The target is a putative zinc ribbon domain-containing protein from candidate-phyla bacteria.

Target sequence: MTQCIACSMPMVNKEDFGCGNEKALTCIHCTKADGTVKSCEEIFEGGVRFFMSATSASRLEAEKLTRKNMKSLSHWQDKKCSCLDGEVATDKEFGEAMGRL

Starting nanobody, numbered sequentially along the chain: QVQLVESGGGMVQPGGSLRLSCAASGFKFSAFWMHWVRRAPGKGPEWVSTIQGYNGNTYYADSVKGRFTISRDNAKNTLYLQMNSLKPEDTALYYCAKADWSFSGGTARKYYWGQGTQVTVSS

Folding the sequences together gives this model.
């Protein structure tokens, strides 16, 4: 268990896991208090806030980066989530943003 | 305690090859996305390449695409950069980097890098 299936966050310490449950497949930020996974909309907005804060991206750029990350995860590939239907960052854009972290 | 130690740099002629290594310790290496970043003389840091943790997807700057290959050996906690067809423009101090982050938590995390390994490409 090395990364959150919903957002890619590395889960190493107990506190990284949803509800502190080291068997959880989702991280503390993607897991609701009842142990279930947050909505796509909630997780998308968290990703947007992350990229805006961590890489100084505009909101539009952060949305593209967030879609790139989330669409790379199999958890979202069979789910209807309109947040993911917009423009997706290129590999270059994503790598450059990750290098600014 | 996170430690990253780069090696494999050196002096080569244009068209040559080098393989850089980064020995990682103090964290669960396989869990983290790893990066190569370089700093040419008189310039700021330039992202070179990224490799994801679990799935191993790779990303490259346009300036190195097709010439450089990032890879990792999770059993040895080691990150690699195979550098082929080297150009004078590739001359730089190369760092491997680990970034802690929480995508859905919306907060930046600490960025870790090593001391770097020098690559010099000249005739």
């Amino acid at each position: 268990m090395t990364q959150c299936i919903a957002c890619s966050m590395p889960m190493v310490n107990k506190e990284d896991f949803g509800c502190g449950n080291e068997k959880a497949l989702t991280c503390i930020h993607c897991t609701k208090a009842d142990g279930t996974v947050k909505s796509c909309e909630e997780i998308f907005e968290g990703g947007v806030r992350f990229f805006m804060s961590a890489t100084s991206a505009s909101r539009l750029e952060a949305e593209k980066l967030t879609r790139k990350n989330m669409k790379s995860l199999s958890h979202w590939q069979d789910k209807k989530c309109s947040c993911l239907d917009g423009e997706v960052a290129t590999d270059k854009e994503f790598g450059e943003a990750m290098g600014r972290l | 305690q996170v430690q990253l130690v780069e090696s494999g740099g050196g002096m080569v002629q244009p068209g040559g090859s080098l393989r850089l290594s980064c020995a990682a310790s103090g964290f669960k290496f396989s869990a983290f996305w790893m990066h190569w970043v370089r700093r040419a003389p008189g310039k700021g840091p330039e992202w070179v390449s990224t490799i994801q943790g679990y799935n191993g997807n790779t990303y490259y700057a346009d300036s190195v695409k097709g010439r450089f290959t990032i890879s990792r050996d999770n059993a040895k906690n080691t990150l690699y950069l195979q550098m082929n067809s080297l150009k004078p423009e590739d001359t730089a101090l190369y760092y491997c980097a680990k970034a802690d982050w929480s995508f859905s938590g919306g907060t930046a995390r600490k960025y870790y890098w090593g001391q770097g390994t020098q690559v010099t490409v000249s005739s």

Every structure and outcome here is a model's prediction, untested by experiment.

## Step 1: Position 33

Q: The starting nanobody, our initial template, has no reliable pose and thus no assignable contacts. What is your verdict on valine in place of its Trp33, in CDR1: tighter, looser or the same?

A: Looser, by prediction. No pose emerges to explain why, and the template stays.

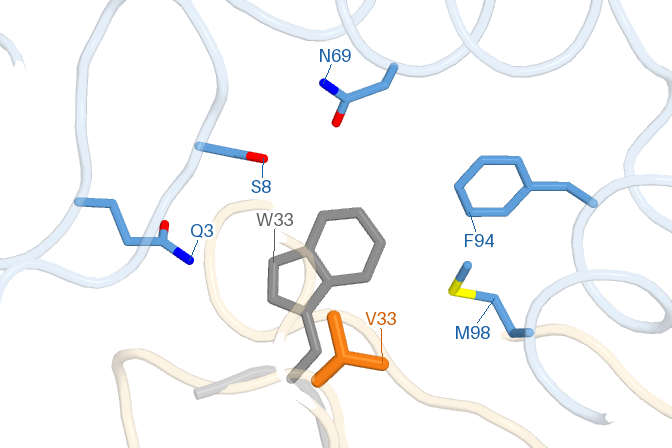
Valine (new, orange) in place of Trp33 (old, gray), with target Phe94 and Met98 (blue). These views use one predicted model apiece and draw its polar contacts as dashes; a bond that most other predictions lack is treated as absent in the text.

## Step 2: Positions 54, 59 and 102

Q: Will tryptophan in place of Tyr54, phenylalanine in place of Tyr59 (both CDR2) and lysine in place of Ser102 (CDR3) let the binder engage more strongly?

A: No, less strongly, the model says. The pose remains unsettled.

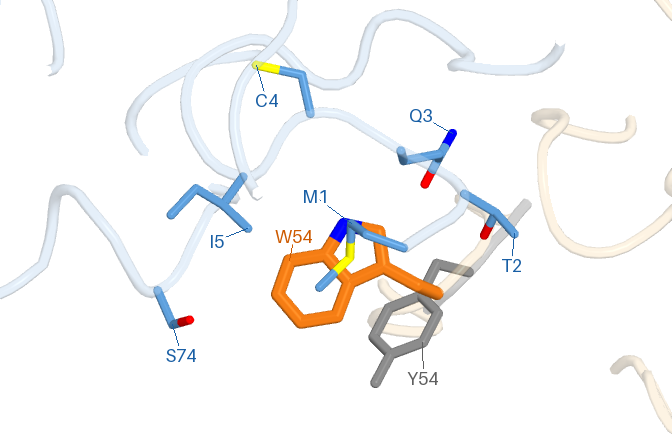
Tryptophan in place of Tyr54, with target Met1, Thr2 and Gln3.

## Step 3: Positions 103 and 104

Q: Should glycine in place of Phe103 with threonine in place of Ser104, in CDR3, be avoided?

A: Not necessarily; the pair is predicted neutral and is not kept. Binder Gly103 only grazes the target, while Thr104 hydrogen-bonds to the backbone of target Ile43 and Gly47, without evident benefit.

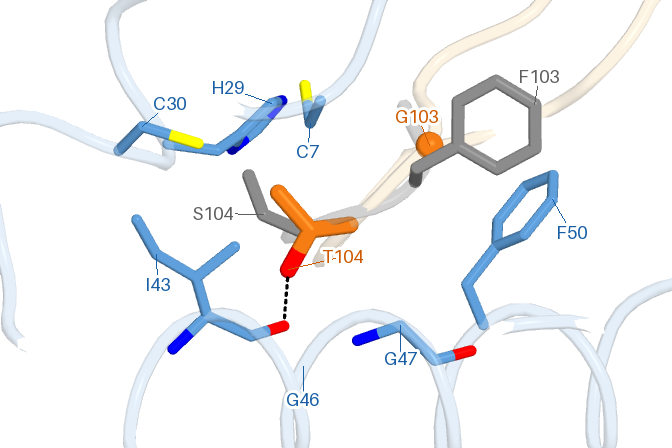
Glycine in place of Phe103 and threonine in place of Ser104, with target Ile43 and Gly47.

## Step 4: Positions 54 and 104

Q: Does tryptophan in place of Tyr54 with arginine in place of Ser104 leave the nanobody binding better or worse than the template?

A: Worse, as computed, with no dependable pose to interpret.

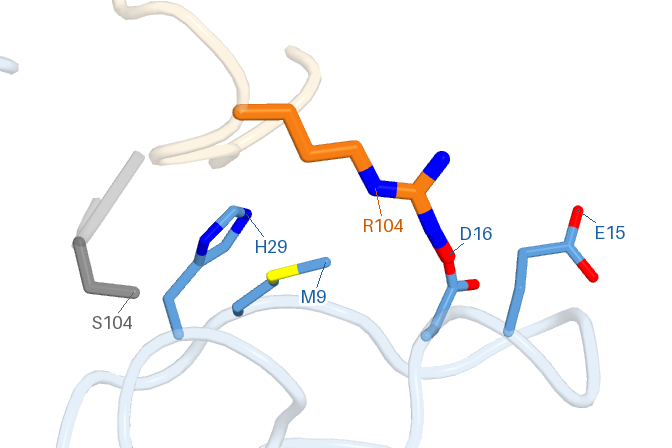
Arginine in place of Ser104, the old binder overlaid on the new pose, with target Glu15 and Asp16.

## Step 5: Position 104

Q: Your verdict on tyrosine in place of binder Ser104: tighter, looser or the same?

A: About the same predicted binding, still without a settled pose. Serine stays.

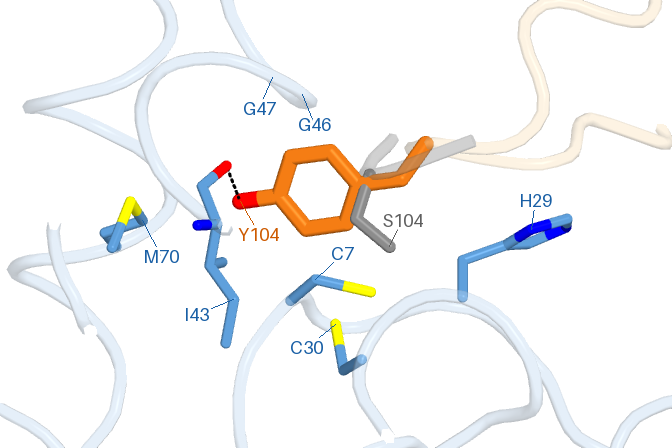
Tyrosine in place of Ser104, with target Cys7 and His29.

## Step 6: Position 55

Q: Will arginine in place of Asn55, in CDR2, strengthen binding?

A: No, modelled binding hardly changes. The arginine finds no lasting partner and is not adopted.

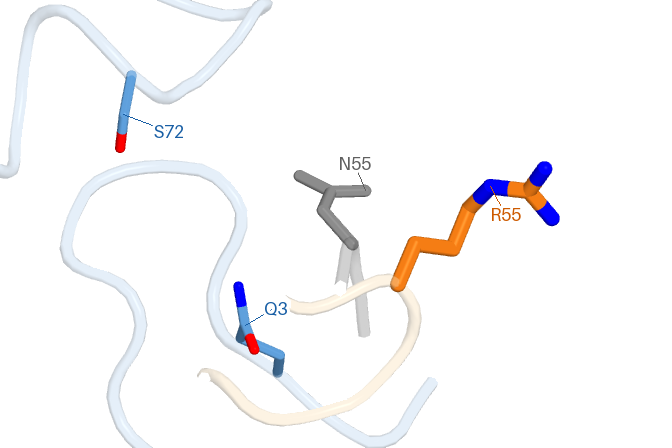
Arginine in place of Asn55, with target Gln3 and Ser72.

## Step 7: Positions 32 and 104

Q: Should we avoid methionine in place of Phe32 (CDR1) with histidine in place of Ser104 (CDR3)?

A: Not necessarily; the prediction is neutral. The pose stays uncertain and the template unchanged.

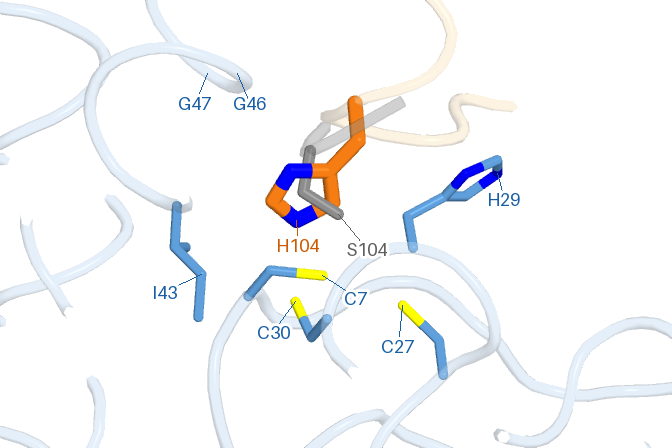
Histidine in place of Ser104, with target His29 and Cys30.

## Step 8: Positions 52, 101 and 103

Q: Take asparagine in place of Gln52 (CDR2), tyrosine in place of Trp101 and asparagine in place of Phe103 (both CDR3). Is binding better or worse?

A: Better, by prediction, and this becomes the template. A pose emerges in which binder Asn52 hydrogen-bonds to target Gln3, and Tyr101 lies against target Cys7, Met9, Phe50 and Phe51. Binder Asn103 bonds to the backbone of target Ile43 and Gly47. A ring plausibly suits the hydrophobic patch, and an amide the backbone, but no substitution can be credited alone.

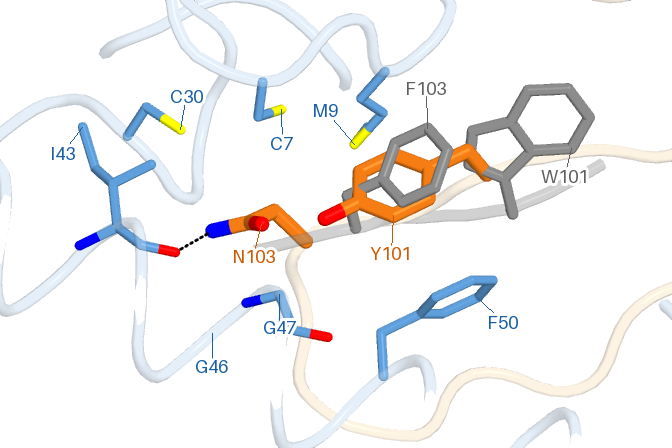
Tyrosine in place of Trp101 and asparagine in place of Phe103, with target Met9, Ile43 and Phe50.

## Step 9: Positions 54 and 111

Q: Binder Tyr54 rests on target Met1 and Gln3; CDR3's Tyr111 touches target Gly99 and Leu101. Your verdict on aspartate in place of Tyr54 with glutamate in place of Tyr111?

A: Tighter in the model, so both carry forward. Binder Asp54 adds hydrogen bonds to target Thr2 and Gln3, and binder Ser30 gains a backbone bond to that threonine. The glutamate only brushes the target. The gain probably comes from a small acceptor fitting the target's N-terminal segment, though the substitutions are not separated.

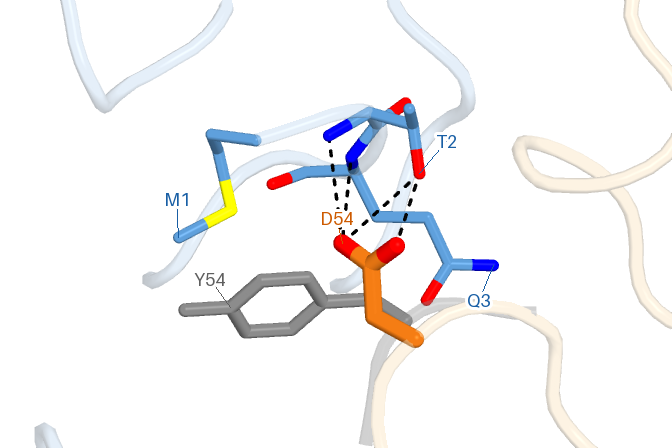
Aspartate in place of Tyr54, with target Met1, Thr2 and Gln3.

## Step 10: Positions 33, 35 and 59

Q: Binder Trp33, His35 and Tyr59 together cover helical target residues including Phe94 and Met98. Will alanine in place of Trp33, asparagine in place of His35 and lysine in place of Tyr59 strengthen engagement?

A: No, predicted binding is far weaker, and the pose is lost. Removing three rings likely strips away the helix packing.

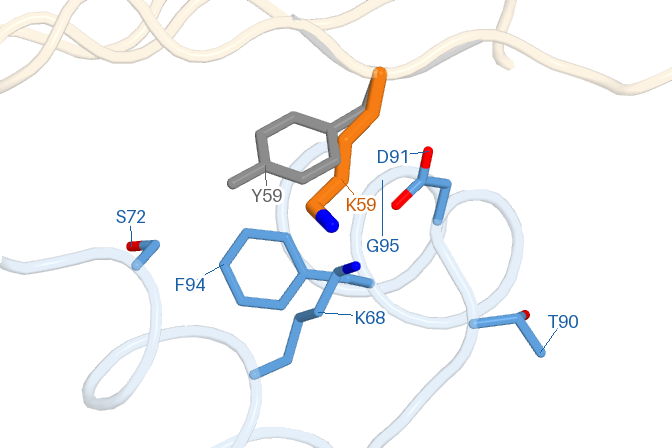
Lysine in place of Tyr59, overlaid on the earlier pose, with target Lys68, Asp91 and Phe94.

## Step 11: Position 52

Q: Binder Asn52 hydrogen-bonds to target Gln3. Should glutamate in place of Asn52 be avoided?

A: Yes, computed binding drops sharply, leaving no reliable pose. Extra length, negative charge or both may fit poorly here.

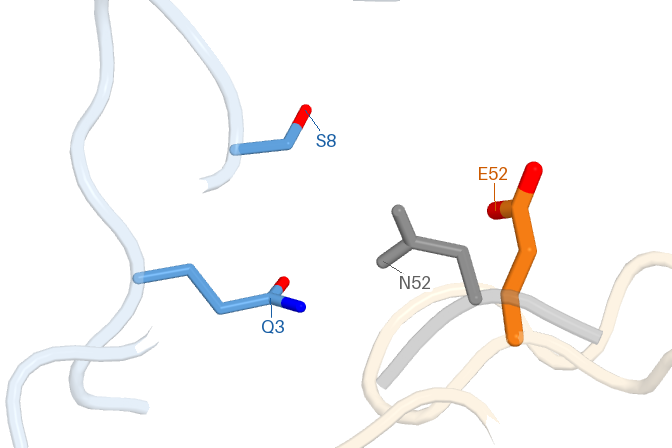
Glutamate in place of Asn52, with target Gln3 and Ser8.

## Step 12: Positions 52 and 54

Q: Binder Asn52 and Asp54 both bond to target Gln3. Is binding better or worse with glutamine in place of Asn52 and tyrosine in place of Asp54?

A: Worse, the model predicts. The glutamine holds no stable contact, the tyrosine touches only target Met1, and CDR1 loses contacts with target Thr2 and Pro10. Short polar side chains seem to fit better.

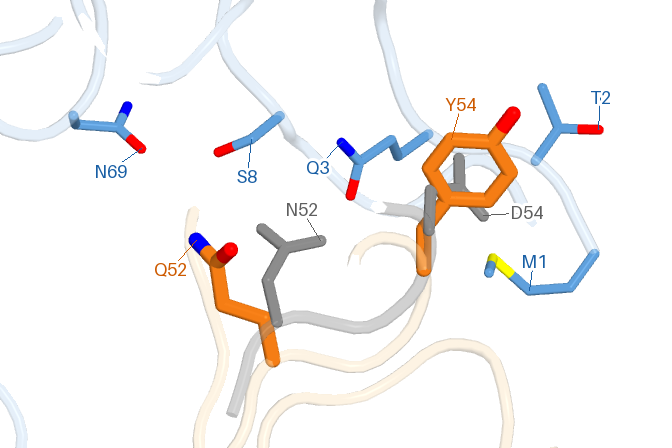
Glutamine in place of Asn52 and tyrosine in place of Asp54, with target Met1 and Gln3.

## Step 13: Position 57

Q: CDR2's Asn57 skims target Ser72. Serine in place of Asn57: tighter, looser or the same?

A: About the same, as modelled, probably because serine's contact is equally faint. Asparagine stays.

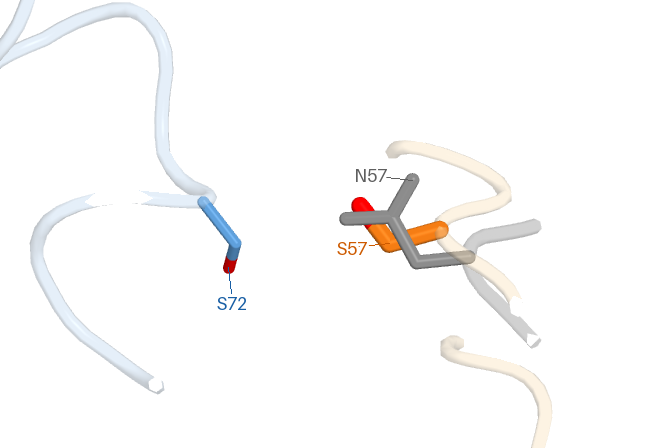
Serine in place of Asn57, with target Ser72.

## Step 14: Position 99

Q: CDR3's Ala99 scarcely reaches target Met98 and Leu101. Will threonine in place of Ala99 let the binder engage more strongly?

A: Yes, far more strongly by prediction, giving a new template. Threonine hydrogen-bonds to the backbone of target Met98 and packs against that residue and Arg100. Binder framework residues Pro45 and Trp47 gain contacts with target Leu101 and Asp91, respectively. The added hydroxyl and methyl likely secure the end of the target's helix.

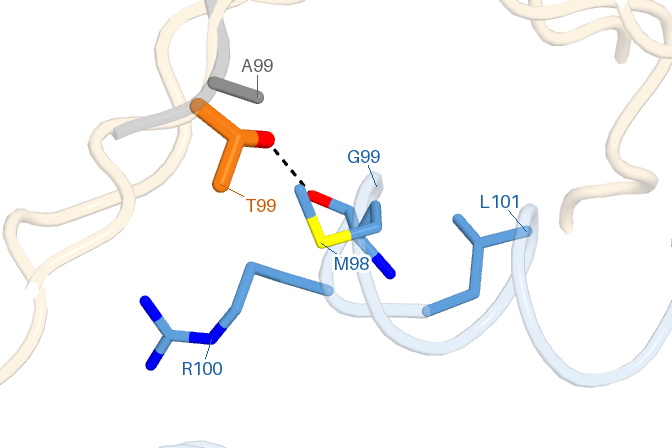
Threonine in place of Ala99, with target Met98 and Arg100.

## Step 15: Position 33

Q: Binder Trp33 hydrogen-bonds to target Ser8 and lies on Phe94 and Met98. Should tyrosine in place of Trp33 be avoided?

A: No, it boosts predicted binding and joins the template. Tyrosine keeps the helix packing and bonds to target Asn69 instead, perhaps a better-placed partner. Binder Lys28 and Gly53 gain hydrogen bonds to target Met11 and Gln3, respectively, while binder Asn52 loses its own.

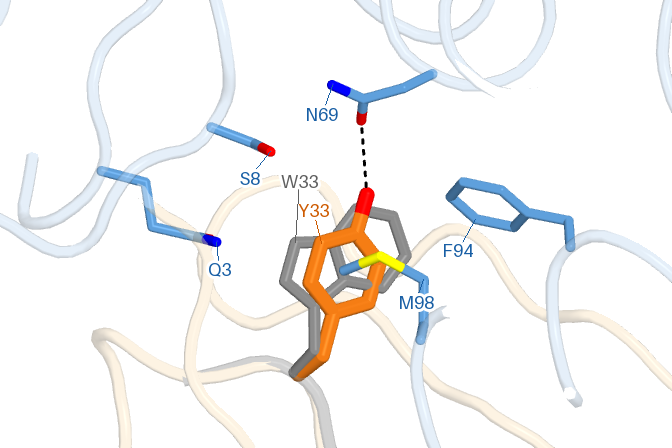
Tyrosine in place of Trp33, with target Asn69, Phe94 and Met98.

## Step 16: Position 54

Q: Binder Asp54 contacts the target's first three residues. Does threonine in place of Asp54 leave binding better or worse?

A: Neither; computed binding looks about equal, so aspartate stays. Threonine also hydrogen-bonds to target Thr2 and Gln3, suggesting that the charge is dispensable.

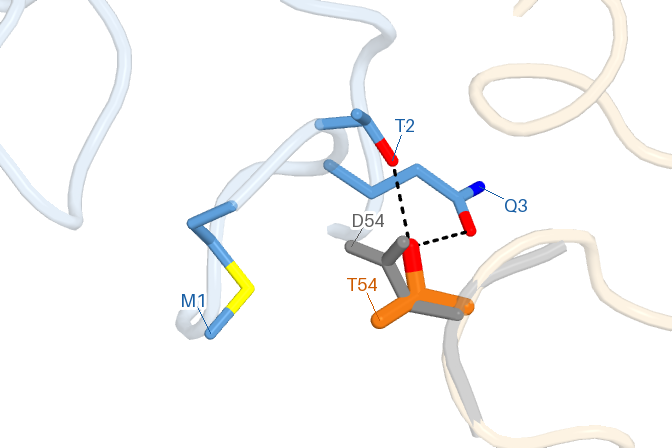
Threonine in place of Asp54, with target Thr2 and Gln3.

## Step 17: Positions 28 and 33

Q: In CDR1, Lys28 contacts target Thr2, Met11 and Val12, and Tyr33 contacts target Asn69, Phe94 and Met98. Your verdict on threonine in place of Lys28 with leucine in place of Tyr33?

A: Far looser, by prediction. Threonine retains only target Val12, and leucine just grazes target Met98. Lost ring packing and hydrogen bonds probably matter, though the blame cannot be divided.

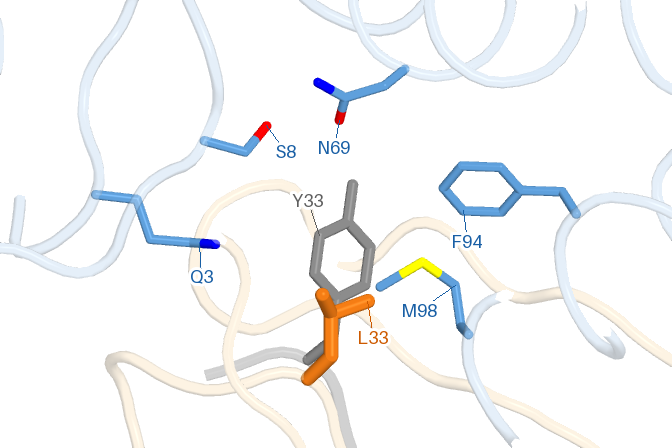
Leucine in place of Tyr33, with target Asn69, Phe94 and Met98.

## Step 18: Positions 31, 59 and 101

Q: Binder Ala31 meets target Thr2, Gln3 and Pro10, while binder Tyr59 and Tyr101 cover the patches around target Phe94 and Phe50. Will serine in place of Ala31, glycine in place of Tyr59 and threonine in place of Tyr101 strengthen binding?

A: No, it is expected to be much weaker. No trustworthy pose remains, plausibly because two packing rings disappear together.

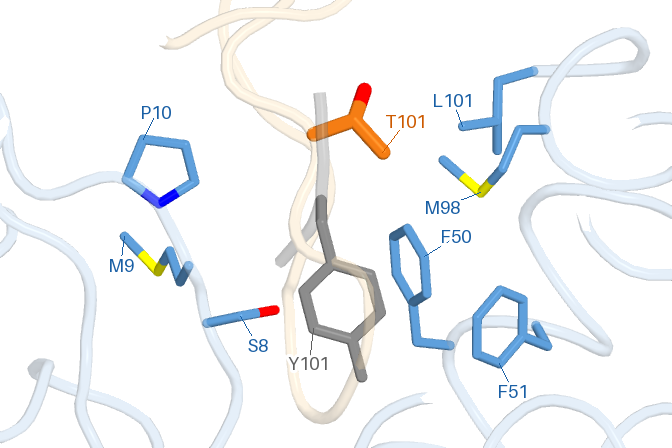
Threonine in place of Tyr101, with target Met9, Phe50 and Phe51.

## What this target wants

The best design is the template from step 15, predicted to bind far better than the start. It carries Tyr33, Asn52, Asp54, Thr99, Tyr101, Asn103 and Glu111.

Final sequence: QVQLVESGGGMVQPGGSLRLSCAASGFKFSAFYMHWVRRAPGKGPEWVSTINGDNGNTYYADSVKGRFTISRDNAKNTLYLQMNSLKPEDTALYYCAKTDYSNSGGTARKEYWGQGTQVTVSS

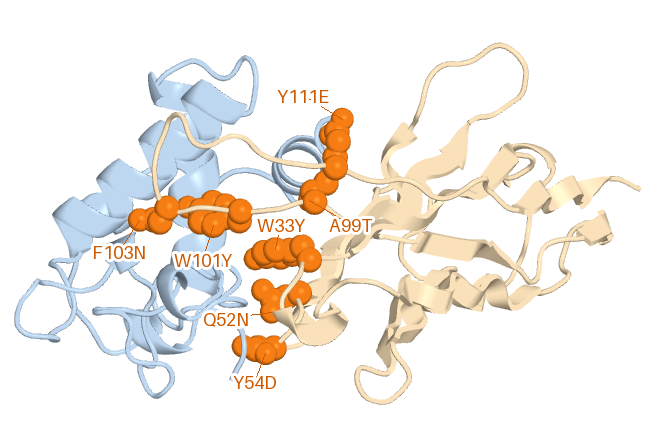
The final complex, target pale blue and binder pale orange, with substituted side chains as orange spheres.

The predictions favor aromatic rings on the hydrophobic patches: binder Tyr33 and Tyr59 around target Phe94, and binder Tyr101 against target Met9, Phe50 and Phe51. They also favor short polar side chains where target backbone is within reach: aspartate or threonine at binder position 54, threonine at 99 and asparagine at 103. Binder Thr99 and Tyr33 have the clearest support, since each improves the prediction on its own.

The models argue against longer side chains at binder position 52, especially glutamate, bulky rings at 54, and stripping rings from the interface, although most of that evidence comes from combined substitutions.